The starting design is an antibody Fv against a bacterial ribbon-helix-helix protein with a CopG domain, and the modelling cannot say with confidence how it sits on that target. All structures and binding effects here are computed; none has been measured.

Target: MMAMMEGRCYERHDFQVLVLQEFGKRRPRSPEETKRLQEEYLRLLEEIPRMWEEFVEKHKNIYERFGYLDVVVHDDLRVERKKLQRGRPKEEKSKSYRITVRLDDELYELLQKYCQTKNMSESEAVRQLISELKWKRF

Starting design: VH: QVQLQESGPGLVKPSQTLSLTCSFSGFSLSTNLFIAGWIRQPSGKGLEWLAHIWVDGITYYNPSLKSRLTISKDTSKNQVSLKITSVTAADTAVYFCARINPFSQGFASWGQGTLVTVSS VL: DIQMTQSTSSLSASVGDRVTITCRASQSIWDRLNWYQQKPGKAVKLLIYWASILQSGVPSRFSGSGSGTDYTLTISSLQQEDFATYFCQQFENLPLTFGQGTKLEIK

Backbone model:
């Protein structure tokens, strides 16, 4: 288990889930360590809004253009924008994305189910119903 | 110590809405970080997670019942509530509320449970 | 959805016995597993979290082990108050899911 958490983040909630999932890889070995990790988790939860705001500001031009940022969360919780391999072609944008007028209620409901049940609202959930997430937030 | 108490109607007719309330004592929902949730158990059967709500208001629902469930909180009353719409006999169960540990996602404190029977 | 299977629905044992209850996940859950004890008329009690960590106030005769998909709860010397139903529960993915339970009965 060494994969970094990666995902497409449209808003703070997506970012929060991604960061907390990376933190959740920490396995406690004792009640004392569990308590320490819970305290760190709560502090991280308090910091996430500022982390997101700073990240969006750092990549403002990209965020304004696309409405999302592709995020990599490292095991030390440092975040960066995914650009290591120009990597995924904009295929997903050009593929079902621009054609998918599935901004309809069906996609909305499926995404909510997926996000809620998987506790994974990052790029996986967003990829299936990218437009549904945004009108769900309204 | 933290204590949770469920309150519910006991008997509900089919097609009606089931409303449940969980009251906390020994733990303030207005001053603490929390995750609170609902689990049910039909007679002689296993436990089924229904929903939970985070202190910031983000909610998660079991997809098998998602469109029928609404979880909410009222921190000023120290309460968390669950509504289930359009009930049937299949919703007859003991309903538990519980507090979830954020990191371990374990149900560390449970209420005693309240029986809800759906019958005409 | 991750299915949790407790292959034994009922176990008979005597006070003083060593008892092992098993739980199998339909996919790897990376130790994200809890164990609970349920007695009629009482609140459900968390025993073990993260597969092996003993919850505060739980007697040391309880222990948990396993990895991947296969997990066990062990009671090293069964006491009269340990006759109950035991559930495993995964927290790797939503929905959170429980095993069907293993009822531990007096032999």
């Amino acid at each position: 288990m060494m994969a970094m958490m990666e995902g497409r983040c449209y808003e703070r909630h997506d970012f929060q889930v991604l960061v907390l999932q990376e933190f959740g890889k920490r396995r406690p070995r004792s009640p004392e360590e569990t308590k320490r990790l819970q305290e760190e988790y709560l502090r991280l939860l308090e910091e996430i809004p500022r982390m997101w705001e700073e990240f969006v500001e750092k990549h403002k031009n990209i965020y304004e253009r696309f409405g999302y940022l592709d995020v990599v969360v490292h095991d030390d919780l440092r975040v960066e924008r995914k650009k290591l391999q120009r990597g995924r072609p904009k295929e997903e944008k050009s593929k079902s994305y621009r054609i998918t007028v599935r901004l309809d209620d069906e996609l909305y409901e499926l995404l909510q189910k997926y996000c809620q049940t998987k506790n994974m609202s990052e790029s996986e959930a967003v990829r299936q119903l990218i437009s549904e997430l945004k009108w769900k937030r309204f | 110590q933290v204590q949770l108490q469920e309150s519910g109607p006991g008997l509900v007719k089919p097609s009606q809405t089931l409303s449940l309330t969980c009251s906390f004592s020994g733990f303030s929902l207005s001053t603490n970080l929390f995750i609170a949730g609902w689990i049910r158990q039909p007679s002689g059967k296993g436990l089924e997670w229904l929903a939970h709500i985070w202190v910031d208001g983000i909610t998660y629902y079991n997809p098998s019942l998602k469109s029928r469930l609404t979880i909410s909180k009222d921190t000023s009353k120290n309460q968390v509530s669950l509504k289930i719409t359009s009930v049937t006999a299949a919703d007859t169960a003991v309903y538990f509320c519980a507090r979830i540990n954020p990191f371990s996602q374990g149900f560390a404190s449970w209420g005693q449970g309240t029986l809800v029977t759906v019958s005409s | 959805d991750i299915q949790m299977t407790q292959s034994t629905s009922s176990l008979s044992a005597s006070v003083g016995d060593r008892v092992t209850i098993t739980c199998r996940a339909s996919q790897s859950i990376w130790d994200r597993l809890n164990w609970y004890q349920q007695k009629p008329g009482k609140a459900v009690k968390l025993l073990i979290y993260w597969a092996s960590i003993l919850q505060s106030g739980v007697p040391s005769r309880f222990s948990g082990s396993g990895s991947g998909t296969d997990y066990t709860l062990t009671i090293s010397s069964l006491q009269q108050e340990d006759f109950a139903t035991y559930f495993c529960q995964q927290f790797e993915n939503l929905p959170l899911t429980f095993g069907q339970g293993t009822k531990l009965e007096i032999k």

Residues are numbered sequentially along each chain, not by an antibody convention. Each mutant is compared with the working design, the best so far, which at first is the starting design.

## Light-chain Y49→N

What happens to binding of the target when the binder carries light-chain Y49→N?

Binding is predicted to deteriorate. This framework position trades a broad aromatic ring for a short polar amide. Neither version can be placed reliably on the target, so no particular contact explains the loss. The tyrosine stays.

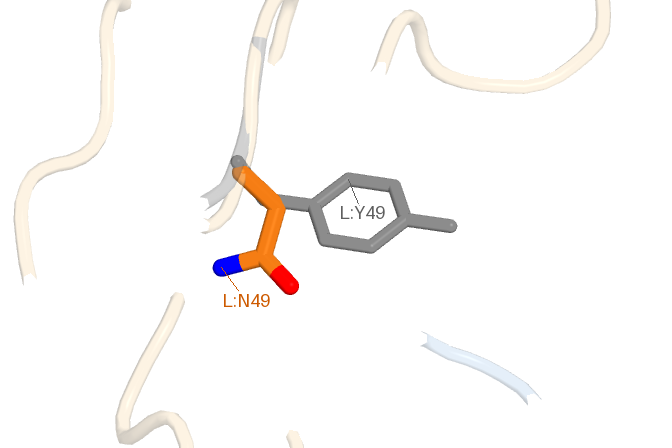
Light-chain Y49→N, with the old side chain gray and the new one orange; target residues, blue in these close-ups, are here too distant to be drawn. The close-ups each come from a single predicted structure, whose polar contacts are dashed; the text goes by what most predictions agree on, which may be fewer bonds.

## Light-chain I53→L

Would ordering light-chain I53→L give a better binder than the working design?

No, the prediction is an equivalent binder. The replacement moves a branch in a CDR-L2 side chain while preserving its size and hydrophobicity. Both complexes are too uncertain for a comparison of contacts, and isoleucine is kept.

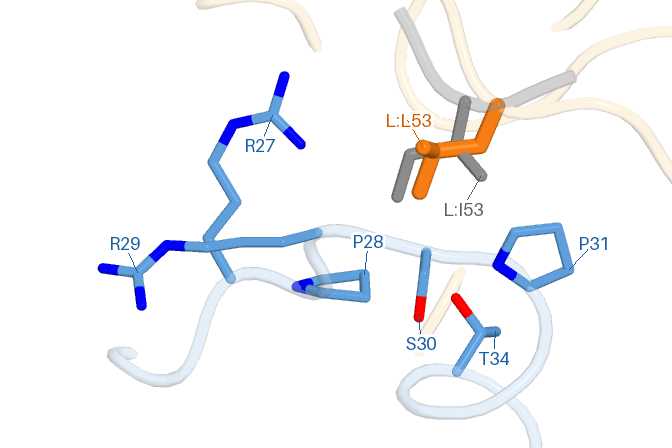
Light-chain I53→L beside target R27, P28, R29, S30, P31 and T34.

## Heavy-chain F103→N

Does heavy-chain F103→N make this antibody a weaker binder of the target?

Yes, it is predicted to be weaker. CDR-H3 gives up a large nonpolar ring for a small group that is costly to bury without hydrogen-bond partners. Lost hydrophobic surface is a plausible cause, though neither structure is dependable enough to show it. Phenylalanine stays.

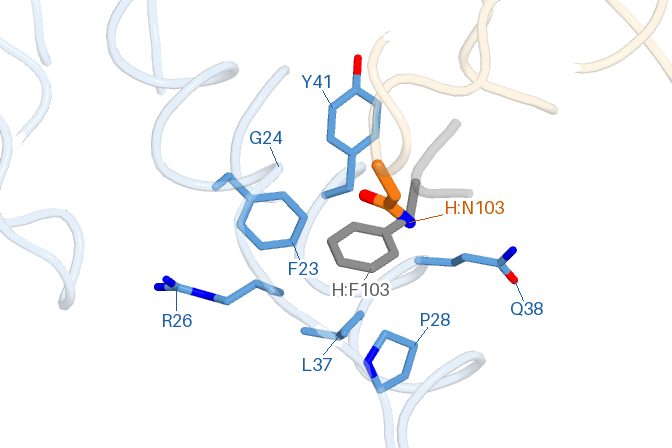
Heavy-chain F103→N among target residues including F23, P28, L37, Q38 and Y41.

## Light-chain Y49→S

Does light-chain Y49→S render the binder less effective at binding the target?

Yes, it is modelled as less effective and is set aside. Serine keeps a hydroxyl but has neither the ring nor the reach of tyrosine. Since asparagine also fares worse, aromatic bulk may matter here, although there are no trustworthy contacts to confirm this.

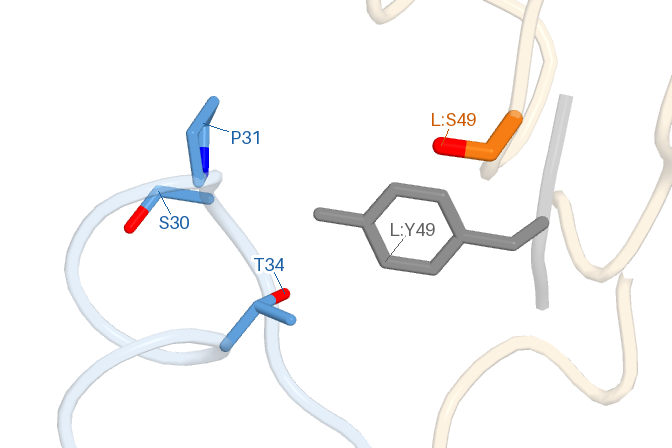
Light-chain Y49→S near target S30, P31 and T34.

## Light-chain W30→L

Is light-chain W30→L tolerated without loss of affinity?

Yes, predicted affinity is about unchanged. A smaller aliphatic side chain does as well as tryptophan at this CDR-L1 position, suggesting that the indole offers nothing special. The binding geometry remains unresolved, and the replacement is not adopted.

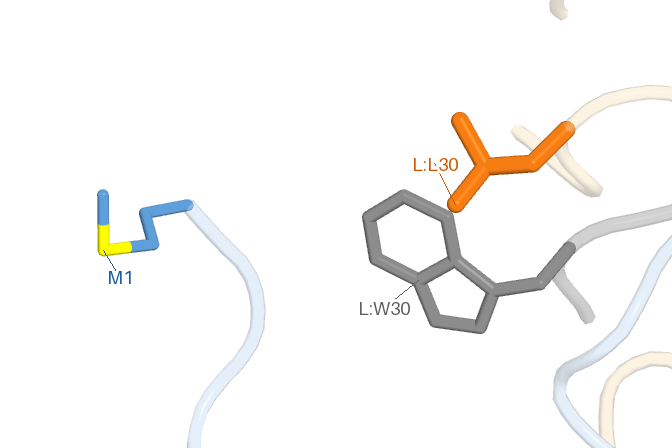
Light-chain W30→L with target M1.

## Heavy-chain Y61→L

If heavy-chain Y61→L went into the binder, would the complex with the target be more or less stable?

It is expected to be about equally stable. The contacts of the original CDR-H2 tyrosine are uncertain, and the leucine has no consistent partner on the target, which fits a neutral result. The starting design remains the working design.

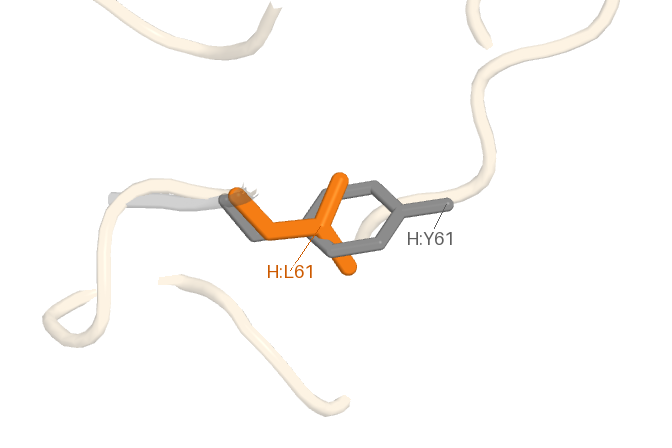
Heavy-chain Y61→L, with no target residue near enough to be drawn.

## Heavy-chain L33→K

What happens to binding when the binder carries heavy-chain L33→K?

Predicted binding improves. With leucine at this CDR-H1 position, the antibody has no reliable placement. With lysine it has one, and the new side chain lies against target L42 and E46, forming a salt bridge with E46. Lysine seems suited to this mixed patch of helix: its hydrocarbon stem can cover a leucine while its charged tip pairs with a glutamate. The replacement enters the working design.

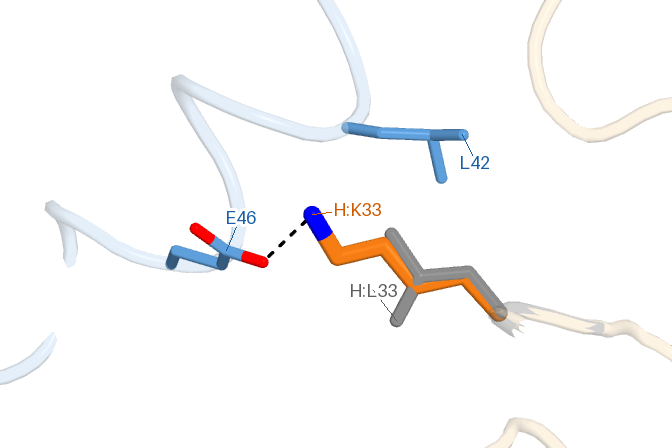
Heavy-chain L33→K beside target L42 and E46.

## Heavy-chain W54→F

Would ordering heavy-chain W54→F give a better binder than the working design?

Yes, a better binder is predicted. The CDR-H2 tryptophan touches target L20, Y41 and L45, whereas phenylalanine keeps the leucines and lets go of Y41. The contacts alone do not explain the gain. Perhaps the smaller ring fits more easily against these nonpolar side chains. It is carried forward with heavy-chain K33.

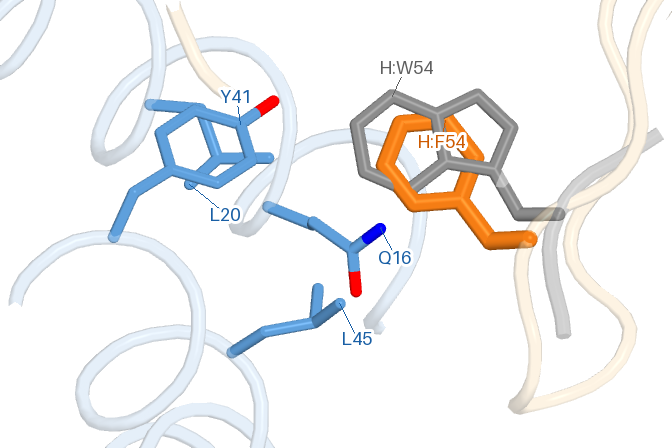
Heavy-chain W54→F with target Q16, L20, Y41 and L45.

## Heavy-chain V55→W

Does heavy-chain V55→W make this antibody a weaker binder?

No, it is computed to be a stronger one. Valine at this CDR-H2 position makes no lasting contact with the target, while tryptophan reaches target L42 and L45, neighbours on one helical face. Covering those leucines with a broad ring probably supplies the gain, even though heavy-chain F103 loses its contact with target R26. The working design now carries heavy-chain L33→K + W54→F + V55→W.

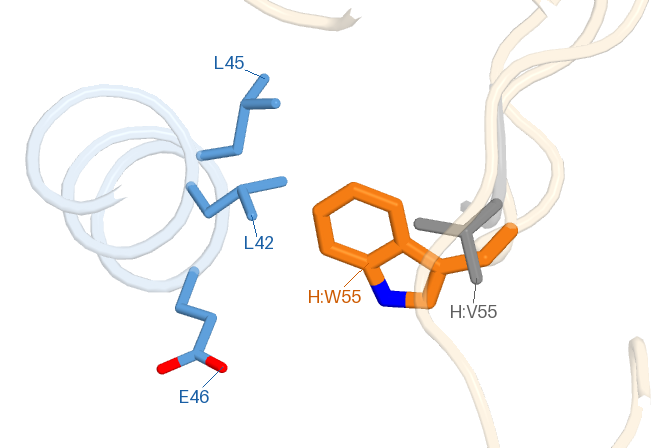
Heavy-chain V55→W beside target L42, L45 and E46.

## Heavy-chain F103→W

Does heavy-chain F103→W render the binder less effective?

Yes, it is predicted to be far less effective. In the working design, phenylalanine nestles among target F23, P28, L37, Q38 and Y41, a largely hydrophobic site. With tryptophan, the complex loses its well-defined arrangement. The site probably has too little room for the larger ring, so being aromatic is not enough. The mutant is dropped.

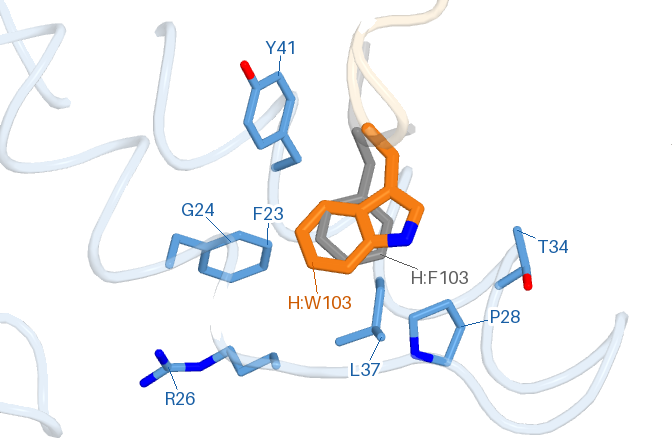
Heavy-chain F103→W among target residues including F23, P28, L37 and Y41.

## Heavy-chain F103→R

Is heavy-chain F103→R tolerated without loss of affinity?

No, predicted affinity falls steeply, and the antibody can no longer be positioned with confidence. Occupying the phenylalanine's site would mean burying a positive charge among target residues that offer no acidic partner, a likely reason for the loss. Phenylalanine is retained.

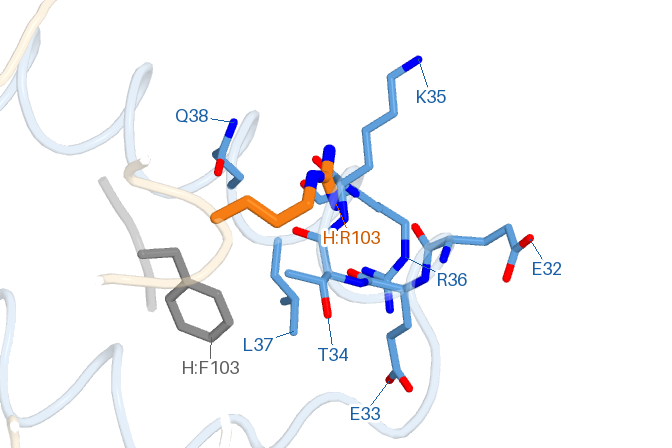
Heavy-chain F103→R with the target stretch from E32 to Q38.

## Heavy-chain Y60→R

If heavy-chain Y60→R went into the binder, would the complex be more or less stable?

It is expected to be much less stable. The CDR-H2 tyrosine rests on target H13 and V17 and hydrogen-bonds to target Q16 and the backbone of H13. The arginine mutant yields no dependable complex. Arginine can donate hydrogen bonds too, but its flexible, charged side chain probably cannot reproduce this combination of packing and polar geometry. Tyrosine stays.

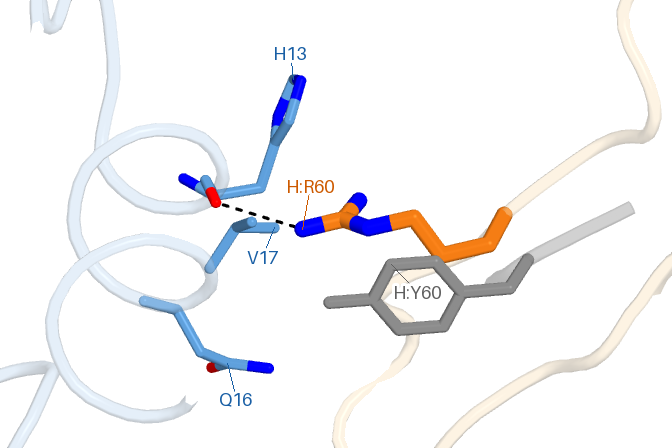
Heavy-chain Y60→R beside target H13, Q16 and V17.

## Light-chain I53→L in a different background

With the heavy-chain replacements in place, would ordering light-chain I53→L give a better binder?

No, it is again predicted to be equivalent. This time the contacts can be read: isoleucine lies along target P28, R29, S30 and P31, while leucine touches only P28 and S30. The additional contacts apparently contribute little, and the working design keeps isoleucine.

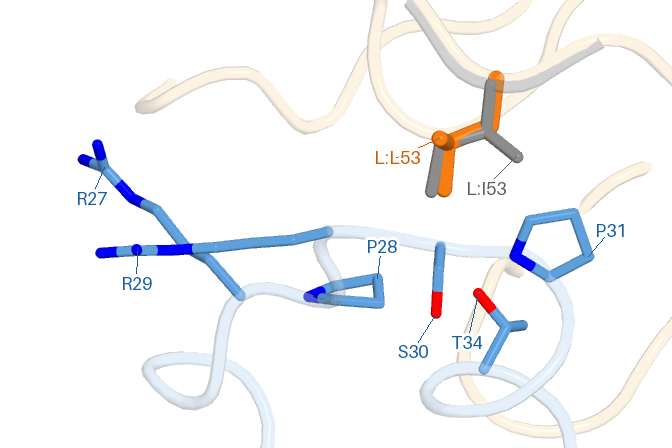
Light-chain I53→L alongside target R27 through P31 and T34.

## Heavy-chain F103→M

What happens to binding when the binder carries heavy-chain F103→M?

Modelled binding deteriorates, though less severely than with tryptophan or arginine. Methionine preserves the contacts with target F23, L37, Q38 and Y41 but loses P28. The backbone of heavy-chain P102 gains a hydrogen bond to target Q38, which evidently does not compensate. A flexible nonpolar chain seems able to enter the site without filling it as well as a phenyl ring. The mutant is not kept.

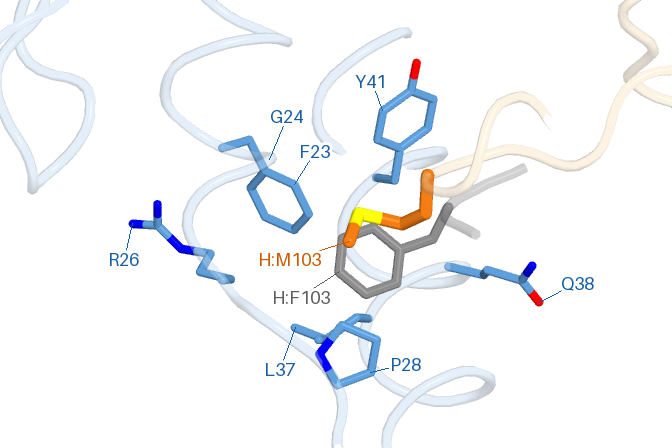
Heavy-chain F103→M among target residues including F23, P28, L37, Q38 and Y41.

## The final design and what the target wants

The best design of the series carries heavy-chain L33→K + W54→F + V55→W. It is predicted to bind far better than the starting design, and its interface is modelled with confidence.

Final design: VH: QVQLQESGPGLVKPSQTLSLTCSFSGFSLSTNKFIAGWIRQPSGKGLEWLAHIFWDGITYYNPSLKSRLTISKDTSKNQVSLKITSVTAADTAVYFCARINPFSQGFASWGQGTLVTVSS VL: DIQMTQSTSSLSASVGDRVTITCRASQSIWDRLNWYQQKPGKAVKLLIYWASILQSGVPSRFSGSGSGTDYTLTISSLQQEDFATYFCQQFENLPLTFGQGTKLEIK

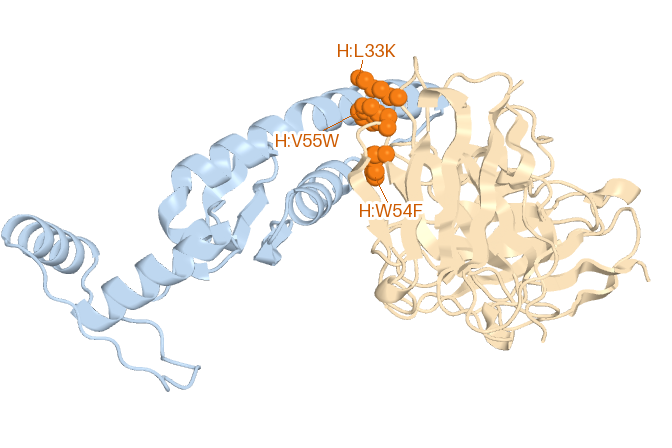
The whole final complex, with the target pale blue, the binder pale orange and the side chains that differ from the start as orange spheres.

The predictions favor a heavy chain that covers the target's hydrophobic helical surfaces with rings of the appropriate size. That means phenylalanine at heavy-chain 103 among target F23, P28, L37 and Y41, phenylalanine at heavy-chain 54 against target L45, and tryptophan at heavy-chain 55 across target L42 and L45. They also favor lysine at heavy-chain 33 opposite target E46, and tyrosine at heavy-chain 60 for packing and hydrogen bonds around target H13 and Q16.

On the light chain, they favor keeping Y49, which rests against target T34, and accept either isoleucine or leucine at position 53. Other modelled contacts are untested by replacement, including salt bridges from heavy-chain D56 to target R12 and from light-chain D31 to target R27, and light-chain W50 lying against target R27 and P28.

The predictions argue against small polar residues at light-chain 49, arginine at heavy-chain 60, and a bulkier, polar, charged or more flexible side chain at heavy-chain 103. Size has to be judged site by site: tryptophan is favored over valine at heavy-chain 55, yet ranks below phenylalanine at heavy-chain 54 and 103.